# Editing an antibody Fv against ribosomal protein L18

The target was 50S ribosomal protein L18 from Mesangiospermae, possibly a single domain of it: MVIPPPVRAPRVTQFLKPYVLKMHFTNQYVNAQVTHSPTATVASAASSQEKALRSTMENTRDVAAAAKIGKILGERLLLKDIPAVTVFLNRNQKYHGKVKAVIDSLREVGIKII

The starting Fv, numbered sequentially along each chain: VH: QVQLQQSDAELVKPGASVKISCKASGYDITDKYMHWAKQKPEQGLEWIGYIHLKYDLDKYNEKFKGKATLTADKSSSTAYMQLNSLTSEDSAVYFCKRGYLSHWGQGTTLTVSS VL: DIQMTQSPASLSVSVGETVTITCRASENIYGIIAWYQQKQGKSPQLLVYAADKLYDGVPSRFSGSGSGTQYSLKINSLQSEDFGSYYCQHVSNGIVTFGGGTRLEIK

Structure prediction before any mutation:
Amino acid sequence: MVIPPPVRAPRVTQFLKPYVLKMHFTNQYVNAQVTHSPTATVASAASSQEKALRSTMENTRDVAAAAKIGKILGERLLLKDIPAVTVFLNRNQKYHGKVKAVIDSLREVGIKII
Amino acid sequence: QVQLQQSDAELVKPGASVKISCKASGYDITDKYMHWAKQKPEQGLEWIGYIHLKYDLDKYNEKFKGKATLTADKSSSTAYMQLNSLTSEDSAVYFCKRGYLSHWGQGTTLTVSS
Amino acid sequence: DIQMTQSPASLSVSVGETVTITCRASENIYGIIAWYQQKQGKSPQLLVYAADKLYDGVPSRFSGSGSGTQYSLKINSLQSEDFGSYYCQHVSNGIVTFGGGTRLEIK
């Protein structure tokens, strides 16, 4: 008899720390978004695919692009009165390179990483 | 309904200090940025700085470092700005402001006169 | 630090006219700009945010536009209650910068 794995309870913190940063790096672009976990909606985002941002970037996928995307996302979050985010890291993401650049730029703007 | 009620006008002598209050109602003062701004008569707005109690964040305009100190008290739901070593250049209307966009206090007029 | 240059500094116009106020930034600000109205003796009130989004309750005769380094606030069919001062605001690295202001006088 196979016992099904336990269903994990939703994290209680989704209502206490409702804003979650998720980052996606493609071969061409840097994408970062903050979701509001209780409603499953995107609260704010920034991408090097955006026409206005792409035209100002020599490279849309490198560490410098990631830093710029982090800065712009942070400023957009401030305008929505979102002062803090938690970070969701995929299995292959660690705090270095582009990931570090996004997170550090958010801190510089004044977003707390919790 | 969010409201910011500031303390009454102050008339003070040069060299003194003053503490302007901003009582917040309709929200938890610890959850939002509290900004302060200066406006001299018939002149523009000048940003002083902000605090955020929940995340222990602050930032000051370099021009006001050493001049202004921003604090707040959760139990009274009141933010404060202290101005030190007053001169006639400090005569202005001072506003508190919740967040980066909206909800301003009514202003507090400070007159520094011998 | 980003500089915000607002123009014109003042205007005298008649009711019913259309007014355009401009803010130029020293570098690209990516639409991170707001516009405020301040009537005499009162605190500033938000009109437009994120370059072109009208704040709730603001009359539709107000509109914002622009991209890059150049942004504008437009007031169509000016009303007598629109006189006062107008300011743009930008936020970068948590630092708030206001434009120098435009005083709008009604003839």

All structures and binding effects described here were computed, and none was measured.

1. The first candidate changed VH tyrosine 55 to threonine and was predicted to bind far worse than the starting design, which remained the baseline. In CDR-H2, the tyrosine had lain against target Pro83, Ala84, Lys112 and Ile114. With threonine, the complex could not be modelled reliably. A short, branched side chain probably could not cover the surface spanned by the ring.

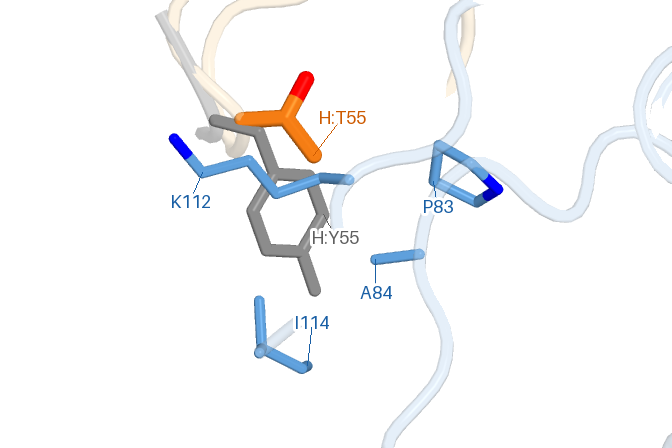
VH tyrosine 55 to threonine, overlaid on the baseline pose, with the old side chain gray, the new one orange and target Pro83, Ala84, Lys112 and Ile114 blue. Here and below, any dashes link polar atoms that lie close in one sampled model; the text follows the consensus of the predictions, so the two can differ.

2. Changing VL valine 91 to isoleucine and VL asparagine 93 to leucine was predicted to improve binding, and both CDR-L3 edits entered the baseline. Position 91 still only grazed target Glu75, Leu78 and Leu79. Leu93 kept the backbone hydrogen bond to Glu75 and added packing against target Lys71 and Glu108, whose aliphatic stems can suit a nonpolar neighbour. VH Leu57 also settled against target Lys112. The added packing plausibly helped, although neither edit was tested alone.

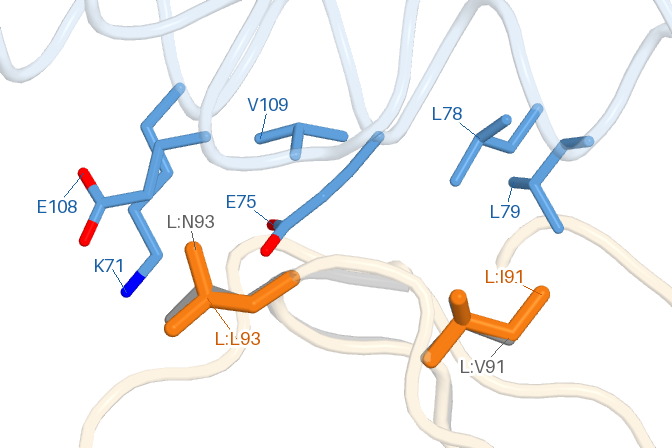
VL valine 91 to isoleucine and asparagine 93 to leucine, with target Lys71, Glu75, Leu78, Leu79 and Glu108.

3. VH tyrosine 55 to arginine, paired with VH tyrosine 100 to serine, was predicted to impair binding severely. In the baseline, Tyr55 rested on target Pro83, Ala84 and Ile114, and Tyr100 in CDR-H3 met target Leu78. The candidate had no dependable placement and was dropped. Removing aromatic rings from both nonpolar patches was a likely cause.

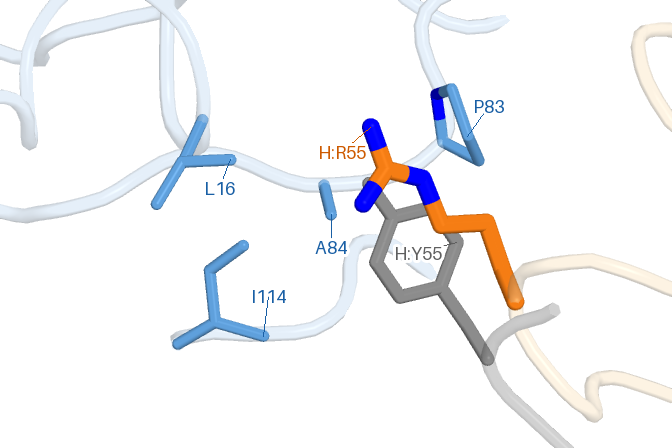
VH tyrosine 55 to arginine, near target Leu16, Pro83, Ala84 and Ile114.

4. With VL isoleucine 91 to valine and VL glycine 94 to aspartate, the Fv was predicted to bind much worse, so the baseline stood. Gly94 had formed a main-chain hydrogen bond with the backbone of target Val109, whereas Ile91 made only marginal contact. No trustworthy complex emerged. Since the starting design had accommodated Val91, suspicion fell on the aspartate, which may have crowded a close backbone approach.

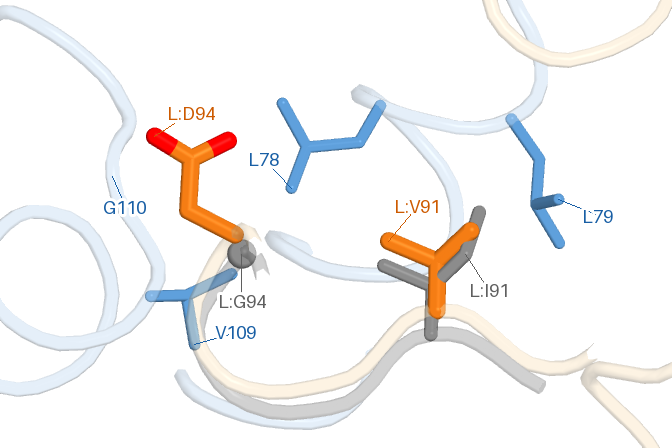
VL isoleucine 91 to valine and glycine 94 to aspartate, beside target Leu78, Leu79, Val109 and Gly110.

5. The next candidate combined VH tyrosine 33 to glutamine with VL isoleucine 32 to methionine and was predicted to bind far worse. Tyr33 in CDR-H1 had packed against target Leu78 and Pro83, while glutamine merely brushed Leu78. Methionine kept the isoleucine's contacts with target Glu75 and Leu79 and also reached Arg76. The lost ring may have outweighed such gains, but methionine could have contributed to the decline, and neither edit was kept.

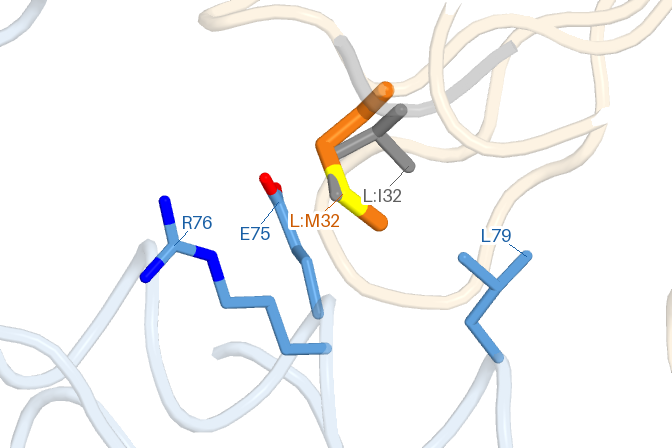
VL isoleucine 32 to methionine, with target Glu75, Arg76 and Leu79.

6. Together, VL serine 92 to aspartate and VL leucine 93 to asparagine were predicted to leave binding about the same. Serine had hydrogen-bonded to target Glu75; aspartate formed a salt bridge with target Lys71 but sat near the negative charge of Glu75. Asn93 retained the backbone bond and the Lys71 packing while losing target Glu108. Gains and losses may have cancelled, and the baseline was unchanged.

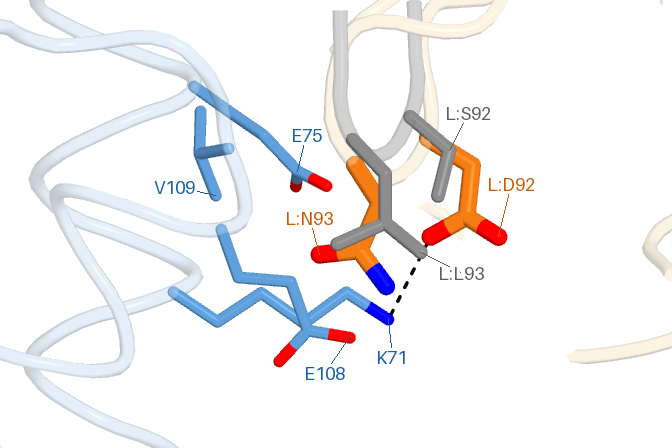
VL serine 92 to aspartate and leucine 93 to asparagine, with target Lys71, Glu75, Glu108 and Val109.

7. VH tyrosine 100 to glycine and VL leucine 93 to glutamate were predicted to impair binding greatly and were discarded. The new contacts could not be assigned with confidence. Glycine removed the side chain that had covered target Leu78, and glutamate put a negative charge where leucine had lain near target Glu75 and Glu108. Either could have destabilized the interface.

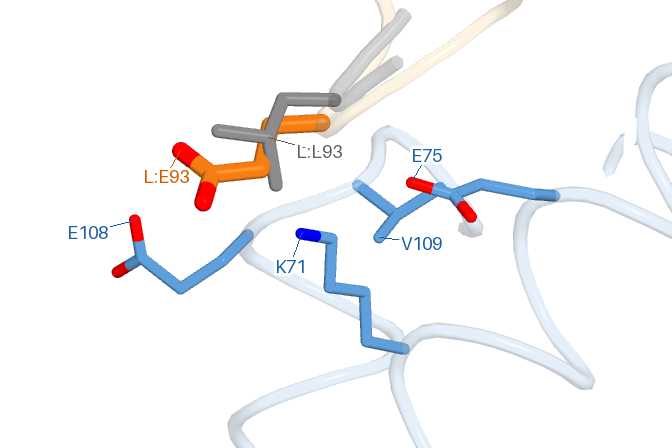
VL leucine 93 to glutamate, among target Lys71, Glu75, Glu108 and Val109.

8. A candidate carrying VH tyrosine 100 to phenylalanine and VL serine 92 to aspartate was predicted to bind better and became the baseline. Phe100 stayed on target Leu78, suggesting that the hydroxyl was dispensable, and its backbone gained a hydrogen bond to target Asp81. Asp92 again traded serine's bond to target Glu75 for a salt bridge with Lys71, despite the neighbouring acid. The contributions of the two edits could not be separated.

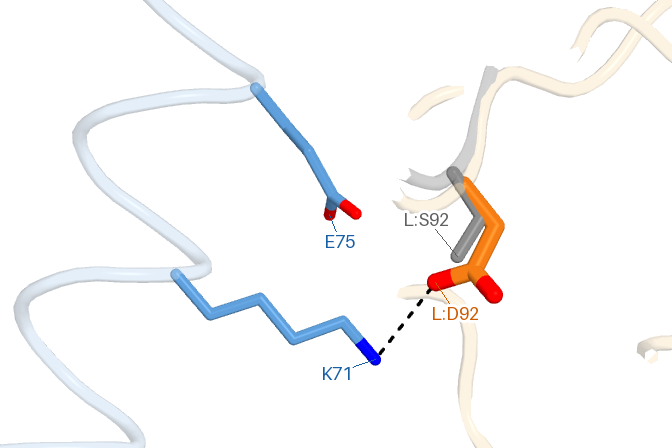
VL serine 92 to aspartate, beside target Lys71 and Glu75.

9. Changing VH leucine 101 to serine and VL leucine 93 to valine gave a candidate predicted to bind much worse. Serine scarcely reached target Leu79, against which the leucine had packed. Valine kept the backbone bond to target Glu75 and contact with Glu108, but lost Lys71 and Val109. Both shorter side chains probably left nonpolar surface uncovered, and both leucines stayed in the baseline.

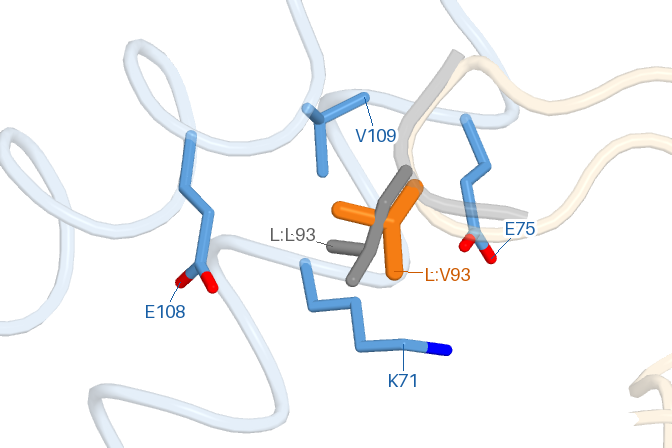
VL leucine 93 to valine, with target Lys71, Glu75, Glu108 and Val109.

10. VH histidine 52 to lysine with VH tyrosine 55 to glutamate was predicted to impair binding and was not adopted. Lysine lay against target Pro83, as histidine had. Glutamate preserved the tyrosine's Pro83 contact and backbone hydrogen bond to target Lys112, but gave up packing on Ala84, Lys112 and Ile114. That smaller footprint offered a plausible explanation, though the lysine could have shared the cost.

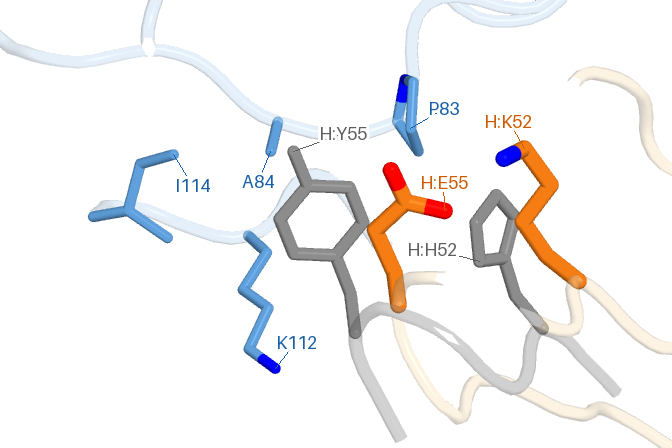
VH histidine 52 to lysine and tyrosine 55 to glutamate, near target Pro83, Ala84, Lys112 and Ile114.

11. After VH phenylalanine 100 to valine and VL aspartate 92 to asparagine, the Fv was predicted to bind far worse. Valine contacted target Leu78 and Leu79, but the backbone bond to target Asp81 disappeared. Asparagine replaced the salt bridge to target Lys71 with a neutral hydrogen bond. New packing elsewhere, including VH Lys32 on Asp81, apparently did not compensate, and the baseline was retained.

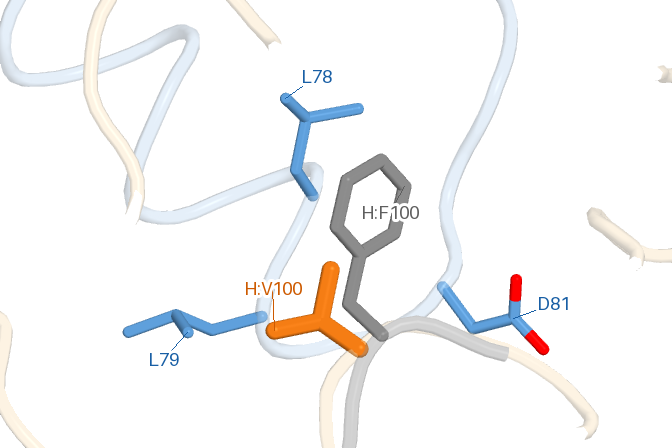
VH phenylalanine 100 to valine, with target Leu78, Leu79 and Asp81.

12. On its own, VH leucine 101 to valine was predicted to make little difference to binding. Valine still packed against target Leu79, and VL Ile32 picked up target Arg76. The position seemed to tolerate a smaller hydrophobic side chain that maintained the contact. Leucine remained in the baseline.

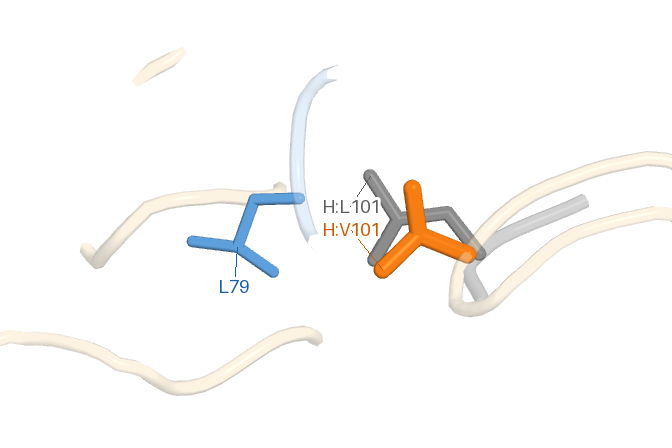
VH leucine 101 to valine, next to target Leu79.

13. The pairing of VH tyrosine 55 to glutamate and VH leucine 101 to lysine was predicted to bind worse and was set aside. Glutamate formed a salt bridge with target Lys112 this time, but lost the ring's packing on Lys112 and Ile114. Lysine only skimmed target Leu79 and Asp81, and VL Ile32 also lost Leu79. The new charge pair apparently could not replace the nonpolar contacts.

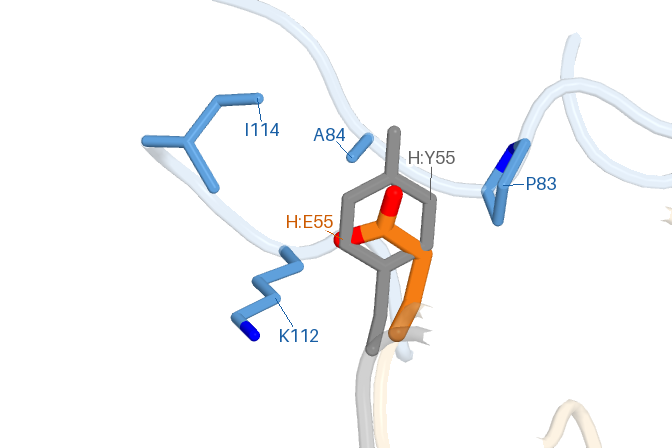
VH tyrosine 55 to glutamate, with target Pro83, Ala84, Lys112 and Ile114.

14. VH glycine 99 to tyrosine and VL isoleucine 32 to methionine were predicted to impair binding sharply, and neither was carried forward. Tyrosine packed against target Asp81, which glycine had hardly touched, and methionine again added target Arg76. Meanwhile, VH Phe100 moved from target Leu78 to Leu79. Bulk at position 99 may have displaced CDR-H3, although methionine had now appeared in two poor candidates and could not be cleared.

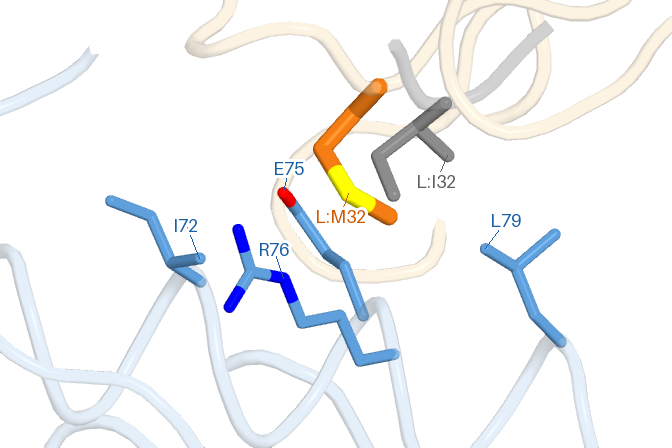
VL isoleucine 32 to methionine, near target Ile72, Glu75, Arg76 and Leu79.

15. With the single edit VH tyrosine 50 to valine, the Fv was predicted to bind far worse, so tyrosine stayed. It had only grazed target Gly110, and valine made no consistent contact. Yet VL Leu93 lost its packing on target Lys71 and its backbone bond to Glu75, while VH Phe100 and VL Ile91 gained contacts. These shifts suggested that the ring supported the arrangement of the binding loops.

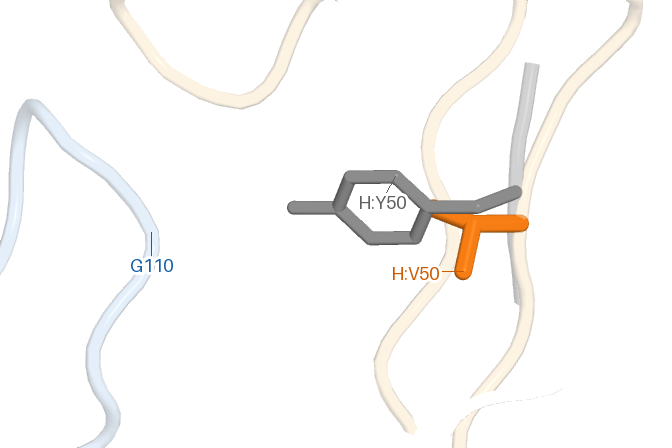
VH tyrosine 50 to valine, with target Gly110.

16. Combining VH leucine 57 to tyrosine with VL tyrosine 30 to phenylalanine was predicted to impair binding greatly, leaving the baseline in place. Where leucine had met target Lys112, tyrosine covered Gly110, Ile111 and Lys112 and hydrogen-bonded to the backbone of Ile111 and Lys112. Phe30 in CDR-L1 kept target Leu53 and Ile72 and added Thr56 and Lys68. These richer contacts did not explain the result.

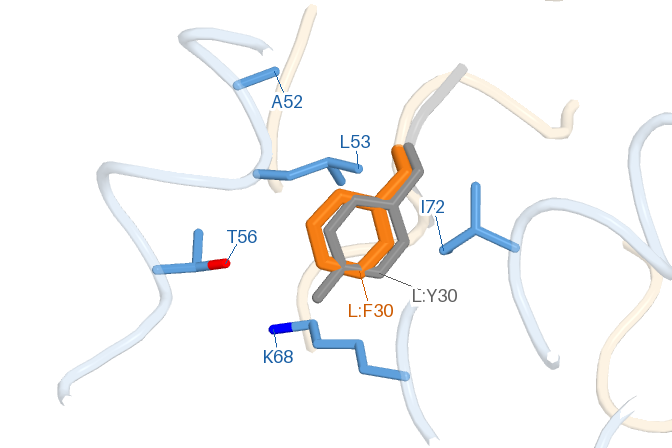
VL tyrosine 30 to phenylalanine, among target Ala52, Leu53, Thr56, Lys68 and Ile72.

17. VH histidine 52 to tyrosine, made alone, was predicted to improve binding and was kept. Both side chains packed against target Pro83, so no new partner accounted for the gain. Aromatic faces often sit favorably on proline, and the larger ring may have fitted it better.

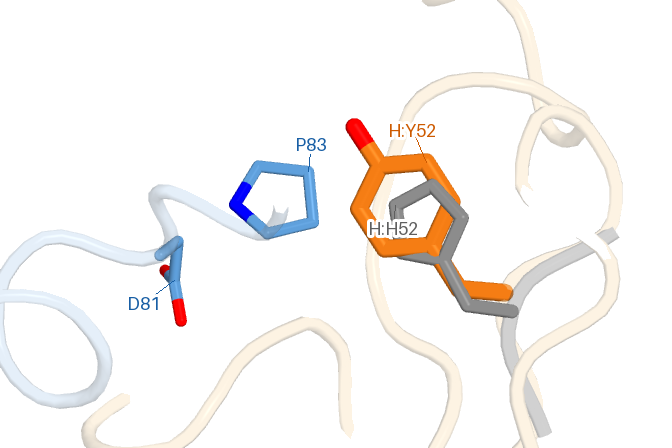
VH histidine 52 to tyrosine, beside target Asp81 and Pro83.

Candidate 17 was the best design overall and was predicted to bind far better than the start, with a confidently modelled interface. It carried VH Tyr52 and Phe100 together with VL Ile91, Asp92 and Leu93.

Its sequence: VH: QVQLQQSDAELVKPGASVKISCKASGYDITDKYMHWAKQKPEQGLEWIGYIYLKYDLDKYNEKFKGKATLTADKSSSTAYMQLNSLTSEDSAVYFCKRGFLSHWGQGTTLTVSS VL: DIQMTQSPASLSVSVGETVTITCRASENIYGIIAWYQQKQGKSPQLLVYAADKLYDGVPSRFSGSGSGTQYSLKINSLQSEDFGSYYCQHIDLGIVTFGGGTRLEIK

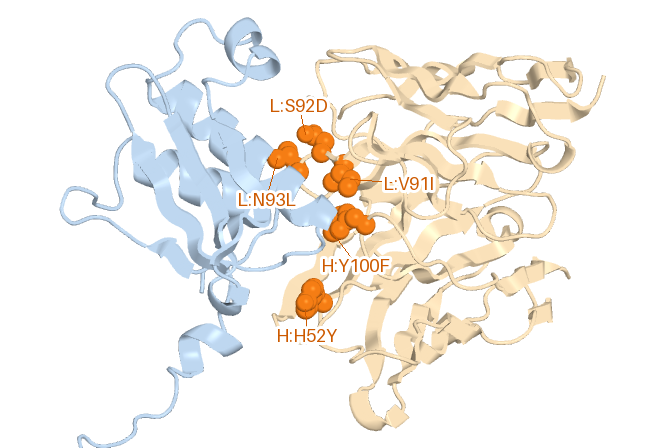
The whole final complex, with the target pale blue, the binder pale orange and side chains that differ from the start as orange spheres.

Against this target, the predictions favored aromatic side chains around target Pro83, supplied by VH Tyr33, Tyr52 and Tyr55, with single edits supporting the last two. Target Leu78 and Leu79 were best covered by a ring at VH 100 and leucine or valine at VH 101, alongside VL Ile32 and Ile91. In CDR-L3, the favored combination was Asp92 pairing with target Lys71, Leu93 packing beside it, and Gly94 bonding to the backbone of target Val109. VL Tyr30 extended the interface to target Leu53 and Ile72.

The predictions argued against shrinking VH Tyr55, or VH Tyr50 despite its slight contact. On the less direct evidence of paired edits, they also disfavored small polar or charged replacements at the nonpolar contacts, and added side chains at VH Gly99 or VL Gly94. Extra contacts alone were a poor guide to better predicted binding.